# Substitutions in a nanobody against a Brachyspira MgtE domain protein

The target was the magnesium transporter MgtE N-terminal domain-containing protein from Brachyspira.

Target sequence: MLKELLLPEIEDLIEQNQWEDISEILSLWQEAETADLITSIKKNEDKINIFKTLPKEYSIKVFPELVSIDQEHIIESMTDDEKKRIT

Starting nanobody, numbered sequentially along the chain: QVQLQESGGGLVQAGGSLRVSCAASGRNFRLLNMAWFRQAPGKEREFLAAMNADGITQYGDSVRGRFTISRDYAKNSVDLQLDGLRPEDTAVYYCAATYAFYGMDKEETLAYWGQGTQVTVSS

Computed backbone of the complex, before any changes:
Amino acid sequence: MLKELLLPEIEDLIEQNQWEDISEILSLWQEAETADLITSIKKNEDKINIFKTLPKEYSIKVFPELVSIDQEHIIESMTDDEKKRIT
Amino acid sequence: QVQLQESGGGLVQAGGSLRVSCAASGRNFRLLNMAWFRQAPGKEREFLAAMNADGITQYGDSVRGRFTISRDYAKNSVDLQLDGLRPEDTAVYYCAATYAFYGMDKEETLAYWGQGTQVTVSS
């Protein structure tokens, strides 16, 4: 499965704070695949950081594919101005 | 940024074999899906083979059984073994890559391209 094989590699990039690499990799995935990866990340802080590093137009398409609890956590992390961009 | 460098092209007689290699730069080689295409003069680019990061392979119909794709993690390369070569296999051979897991047989889905290596098969 895509998620099982690639999650360790993405988690290594998170630990190394390689956010630009994560953005480059994930922005070439289908939006649902990125949403599934975010579901598998354990820490909400990491989910939020991944989402916020994505290109703006891509992230708008990813957001509706996220499970509701992840949408809630990401929204809670945002200012009112940030929320307007994705809702 | 991913950069791709092909090597191993050259002149070979019909029926011969050749191995072309594609070295990928960057720390994320293990996440790359890689493919080989070729382009003969006056023709469109043709898909030859792909290997996903998970090791799954795909072959074009015209080369199935003659070409073999493999990955070398120590050298960060993806190689294509070309066996049973014919004059019609003469082309520029291109390495391509993407992080996407779909459409590997379509050149528009590949994000990174090498500059190509010439393979010439004589009679």
């Amino acid at each position: 499965m895509l998620k099982e094989l690639l999650l360790p590699e993405i988690e290594d990039l998170i630990e190394q704070n390689q956010w630009e690499d994560i953005s480059e990799i994930l922005s070439l995935w289908q939006e649902a695949e990125t949403a599934d990866l975010i579901t598998s990340i354990k820490k909400n802080e990491d989910k939020i950081n991944i989402f916020k590093t994505l290109p703006k137009e891509y992230s708008i398409k990813v957001f509706p594919e996220l499970v509701s609890i992840d949408q809630e956590h990401i929204i809670e992390s945002m200012t009112d101005d940030e929320k307007k961009r994705i809702t | 940024q991913v950069q791709l460098q092909e090597s191993g092209g050259g002149l070979v007689q019909a029926g011969g074999s050749l191995r072309v290699s594609c070295a990928a730069s960057g720390r994320n080689f293990r996440l790359l899906n890689m493919a080989w295409f070729r382009q003969a003069p006056g023709k469109e680019r043709e898909f030859l083979a792909a290997m996903n990061a998970d090791g799954i392979t795909q072959y074009g119909d015209s080369v199935r059984g003659r070409f073999t794709i493999s990955r070398d993690y120590a050298k960060n390369s993806v190689d294509l073994q070309l066996d049973g070569l014919r004059p019609e296999d003469t082309a520029v051979y291109y390495c391509a890559a993407t992080y996407a897991f779909y459409g590997m047989d379509k050149e528009e889905t590949l994000a990174y391209w090498g500059q190509g290596t010439q393979v010439t098969v004589s009679s």

All structures and effects described here were predicted by computation and assessed at the binding interface, not measured.

## Y99T

Tyr99, in the nanobody's CDR3, lay against target Glu24, Ile25 and Leu28 and made a backbone hydrogen bond to Trp29. The Y99T mutant's predicted engagement with the target faded sharply. No reliable pose emerged, probably because threonine was too short to cover this helical surface. The starting design remained the current lead.

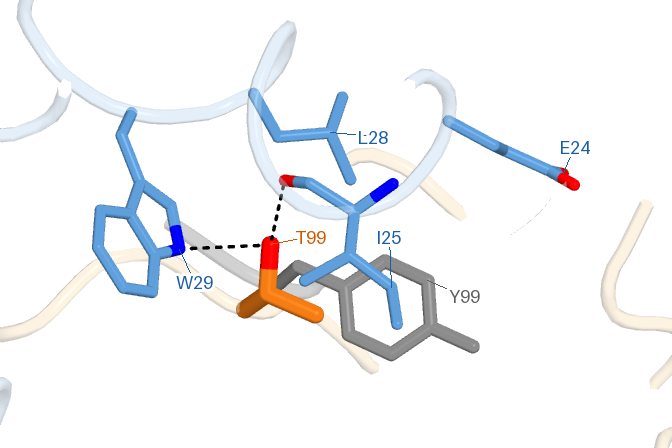
Y99T beside target Glu24, Ile25, Leu28 and Trp29, with the old side chain gray, the new one orange and target residues blue. Dashes in these pictures mark polar contacts in a single prediction; some don't hold up in repeat predictions, and the text doesn't count them.

## F101V

Phe101 in CDR3 touched target Leu2, Leu6 and Trp29. The F101V mutant was predicted to associate about as readily as the current lead, and was not kept. Valine retained Leu2 and Trp29 but traded Leu6 for target Lys3 and Glu33, while binder Asp54 reached Leu2. These new contacts may have offset the missing ring.

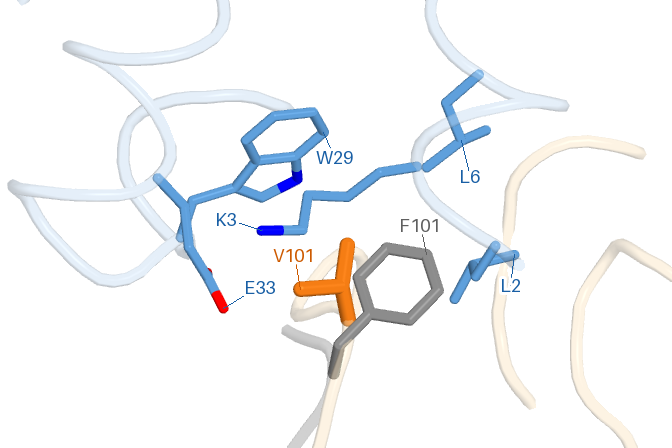
F101V with target Leu2, Lys3, Leu6, Trp29 and Glu33.

## R30K

Arg30 in CDR1 only grazed target Glu9. R30K made little difference to modelled binding, so arginine stayed. Lysine rested against Glu9 and formed a salt bridge, but exchanging one flexible cation for another apparently added little.

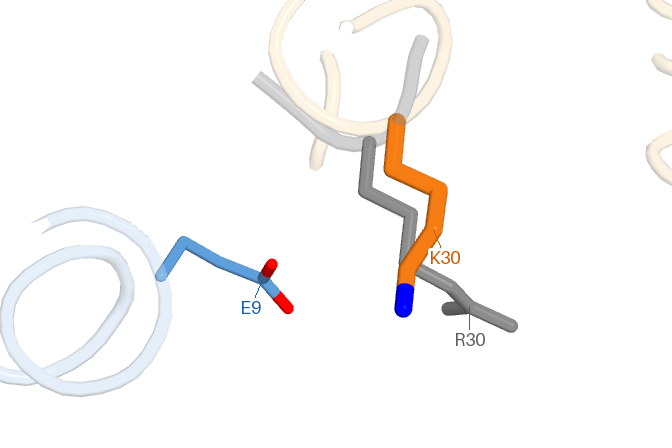
R30K with target Glu9.

## L31F

Leu31 in CDR1 contacted target Leu6 and Glu9. In terms of predicted binding, L31F was an improvement, and it became the current lead. Phenylalanine kept both contacts and added target Ile10, Leu13 and Ile25, while binder Asp54 met target Leu2. The larger ring probably filled a hydrophobic patch between the helices more completely.

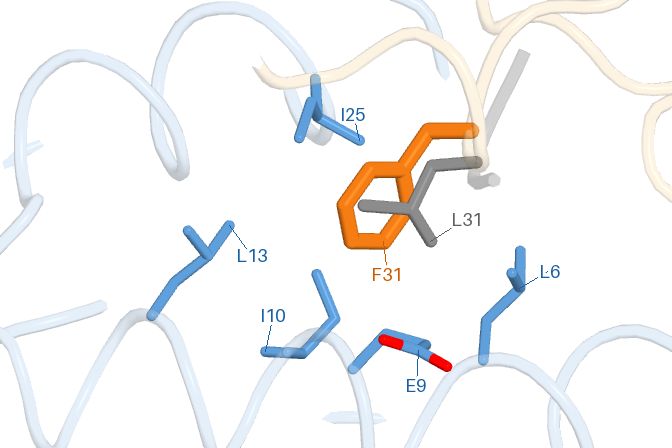
L31F with target Leu6, Glu9, Ile10, Leu13 and Ile25.

## R27Y

Arg27 in CDR1 hydrogen-bonded to target Gln18 and formed a salt bridge with Asp21. Introducing R27Y greatly lowered predicted binding. The mutant could not be placed with confidence, plausibly because neutral tyrosine could not replace the charge pairing.

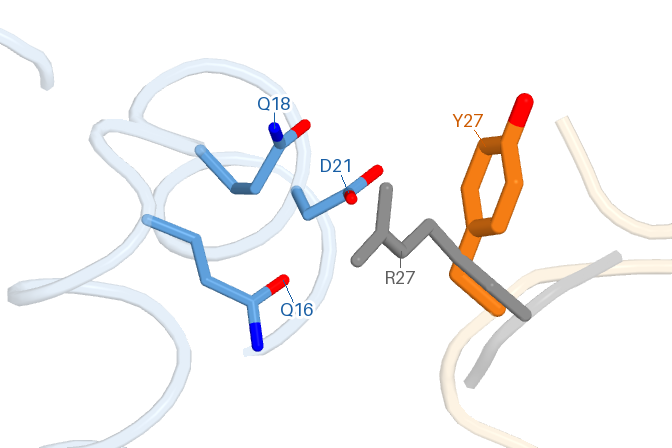
R27Y overlaid on the earlier design's pose, with target Gln16, Gln18 and Asp21.

## N28Y/R30L

In CDR1, Asn28 hydrogen-bonded to target Asp21 and touched Ile25, while Arg30 by now had a salt bridge with target Glu9. Modelled engagement fell steeply for N28Y/R30L. No dependable pose was found. Two polar contacts had been disturbed together, so this mutant alone could not show which mattered.

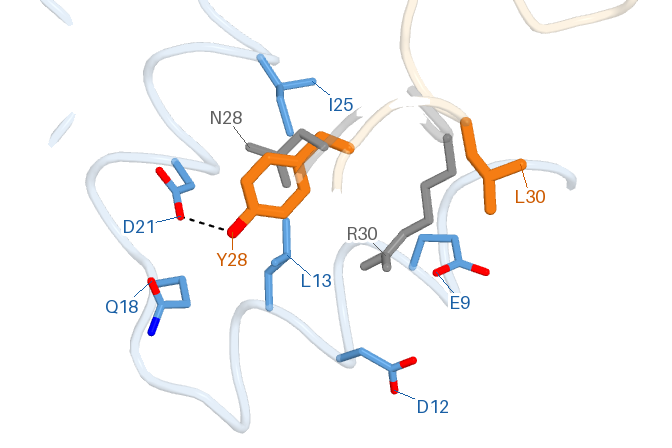
N28Y/R30L with target Glu9, Asp12, Leu13, Gln18, Asp21 and Ile25.

## F31T

Binder Phe31 spanned target Leu6, Glu9, Ile10, Leu13 and Ile25. The F31T mutant was expected to associate far less readily than the current lead. Its placement was uncertain, and small, polar threonine probably left the hydrophobic patch largely uncovered.

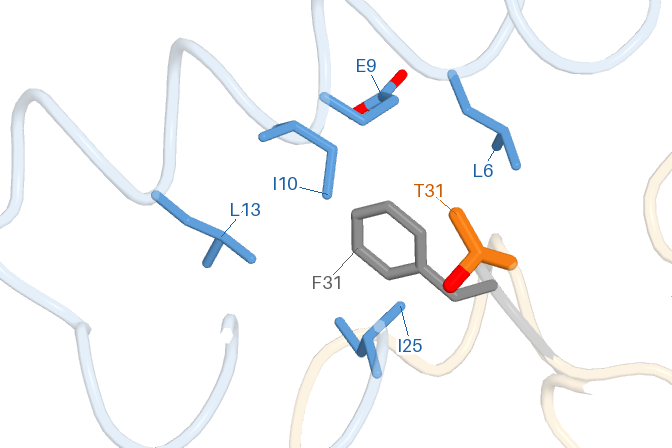
F31T overlaid on the earlier design's pose, with target Leu6, Glu9, Ile10, Leu13 and Ile25.

## N28Y

N28Y alone replaced the binder asparagine that contacted target Asp21 and Ile25. It made computed binding much weaker. Again there was no trustworthy pose, so this substitution could account for the double mutant's result without R30L. Tyrosine was probably too bulky where a compact amide had made a hydrogen bond.

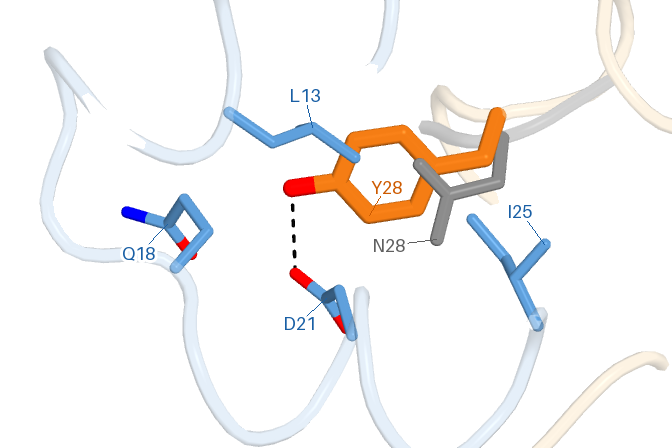
N28Y with target Leu13, Gln18, Asp21 and Ile25.

## R30S/Y102A

Binder Arg30 paired with target Glu9, and Tyr102 in CDR3 leaned on target Gln30. For predicted binding, R30S/Y102A was a large step backward. The complex settled into no convincing arrangement. Losing the charge, the aromatic surface or both could have been responsible, since neither substitution was tried alone.

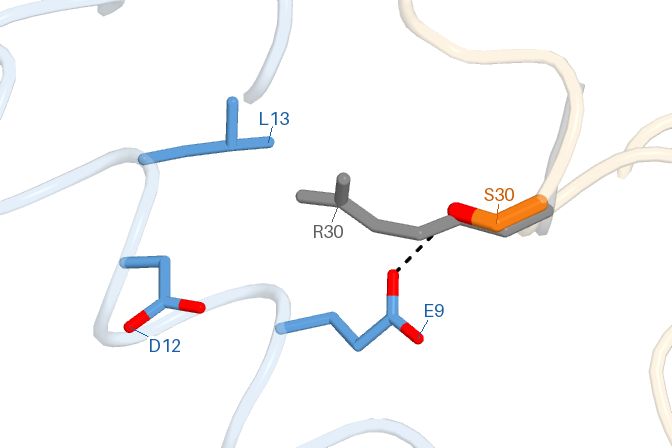
R30S with target Glu9, Asp12 and Leu13.

## F31R

F31R put a positive charge where the binder's ring met target Glu9 and the nonpolar Leu6, Ile10, Leu13 and Ile25. Introducing it severely reduced expected binding. No pose was well supported. Although Glu9 offered an opposite charge, burying arginine among hydrophobic side chains probably cost more than a salt bridge could repay.

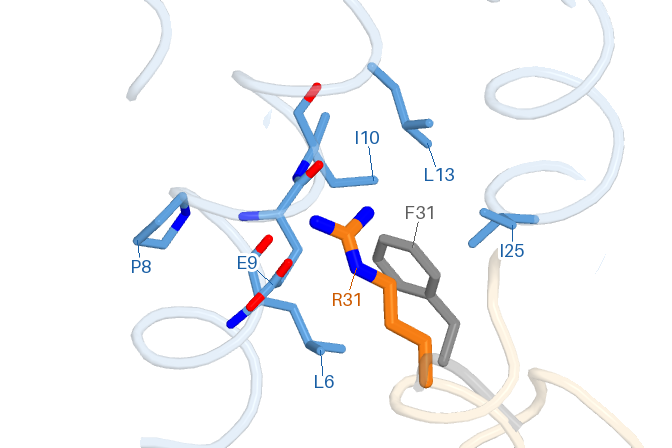
F31R overlaid on the earlier design's pose, with target Leu6, Pro8, Glu9, Ile10, Leu13 and Ile25.

## Y99W

Binder Tyr99 covered target Glu24, Ile25 and Leu28. The Y99W mutant's predicted engagement weakened, leaving the L31F design as the current lead. Tryptophan touched the same residues, but binder Phe101 lost a contact with target Glu33. An aromatic ring seemed to preserve the pose where threonine had not, though the larger one may have nudged the loop.

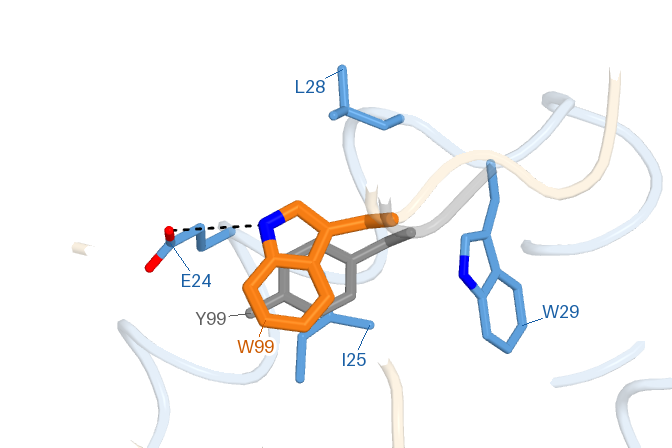
Y99W with target Glu24, Ile25, Leu28 and Trp29.

## A100G

Ala100 in CDR3 just brushed target Leu28. The A100G mutant was predicted to associate more readily than the current lead, and replaced it. Glycine made only glancing contact with target Leu28 and Trp29, so the contacts did not explain the gain. Its backbone freedom may have helped the flanking aromatics settle.

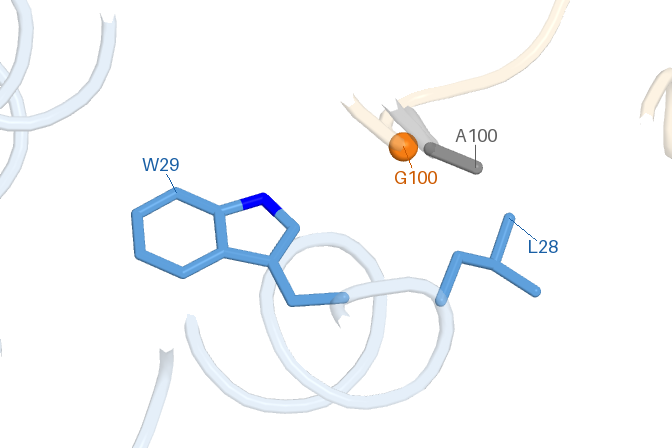
A100G with target Leu28 and Trp29.

## G103A

Gly103 in CDR3 had no consistent contact with the target. G103A made modelled binding stronger and was carried forward with L31F and A100G. Alanine made no lasting contact either, but hydrogen bonds appeared from binder Asn28 to target Glu24 and from binder Tyr102 to the backbone of target Leu28. Binder Tyr99 lost its backbone bond to target Trp29. The methyl group probably acted indirectly, by biasing the loop's shape.

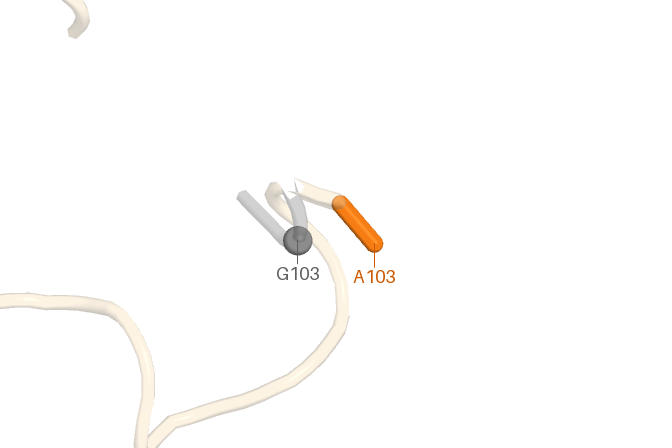
G103A, with no target residue near enough to be drawn.

## R27H/A111I

Binder Arg27 still held target Gln18 and Asp21, while Ala111 in CDR3 skimmed target Leu28. In terms of computed binding, R27H/A111I was a major setback. The nanobody adopted a different pose, with His27 hydrogen-bonded to target Glu72 and Ile111 against target Ile60, Phe63 and Pro64. Loss of the salt bridge would fit the R27Y result, but the two substitutions were not separated.

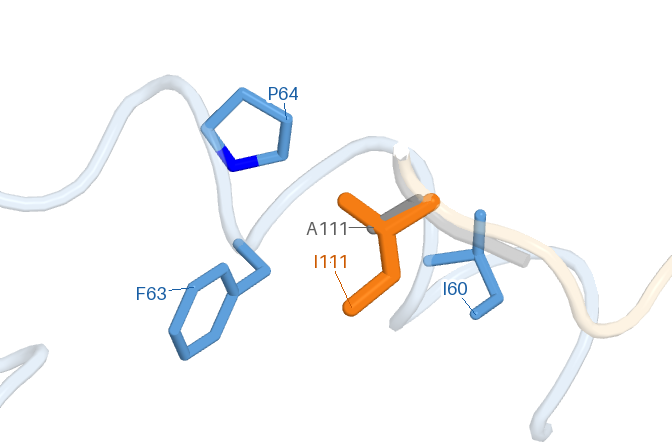
A111I with target Ile60, Phe63 and Pro64, the earlier binder overlaid on the mutant's pose.

## F31I

F31I substituted a branched aliphatic chain for the binder ring lying across target Leu6, Glu9, Ile10, Leu13 and Ile25. Introducing it lowered predicted binding, and phenylalanine stayed. Isoleucine no longer reached Ile10 or Leu13, and several interface hydrogen bonds rearranged. As with the original leucine, hydrophobicity without the ring's reach appeared less effective.

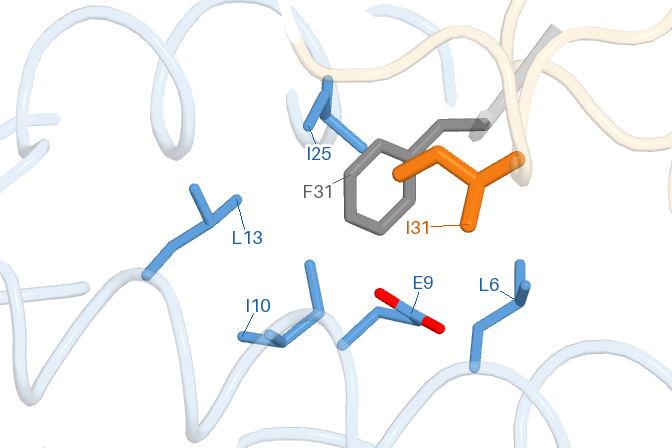
F31I with target Leu6, Glu9, Ile10, Leu13 and Ile25.

## M34F/A53V

Met34 in CDR1 made no persistent target contact, and Ala53 in CDR2 scarcely reached target Leu6. The M34F/A53V mutant's predicted engagement intensified, and both substitutions were kept. Val53 now sat against Leu6, while Phe34 remained without a stable contact. Valine may have extended the hydrophobic interface and phenylalanine may have altered internal packing, but neither could be credited alone.

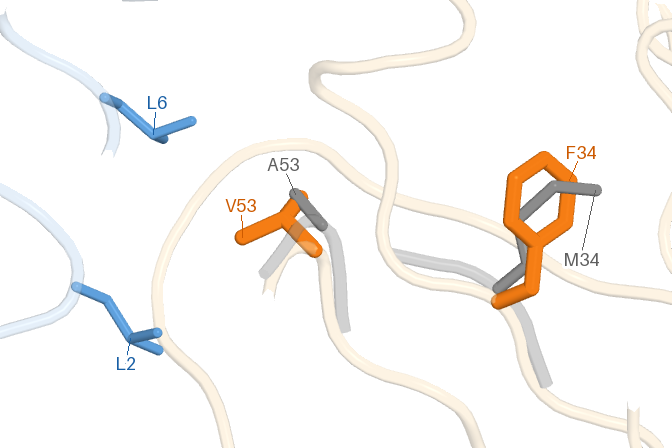
M34F/A53V with target Leu2 and Leu6.

## L31F/M34F/A53V/A100G/G103A

The best design combined these five substitutions. It was predicted to bind far better than the starting nanobody, with a confidently modelled interface.

Final sequence: QVQLQESGGGLVQAGGSLRVSCAASGRNFRFLNFAWFRQAPGKEREFLAAMNVDGITQYGDSVRGRFTISRDYAKNSVDLQLDGLRPEDTAVYYCAATYGFYAMDKEETLAYWGQGTQVTVSS

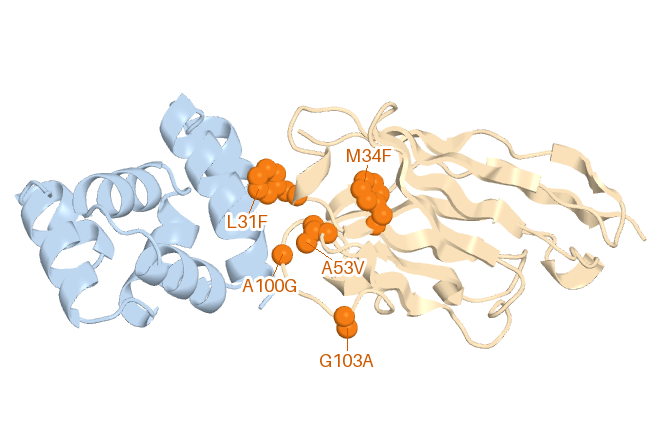
The final complex, with the target pale blue, the binder pale orange and side chains differing from the start as orange spheres.

Overall, the predictions favored aromatic coverage of the target's nonpolar helical surfaces. Binder position 31 did best with phenylalanine, which reached target Ile10 and Leu13, and position 99 with tyrosine over target Ile25 and Leu28. Beside these, they favored Arg27 and compact Asn28 on the binder, both facing target Asp21. Binder position 30 accepted arginine or lysine, and position 101 phenylalanine or valine. Gly100, Ala103 and the Phe34/Val53 pair also helped the binder, despite little direct contact.

The predictions argued against smaller or charged residues at binder position 31, threonine or tryptophan at 99, a bulky ring at 28, giving up the arginine at 27, and trimming positions 30 and 102 together.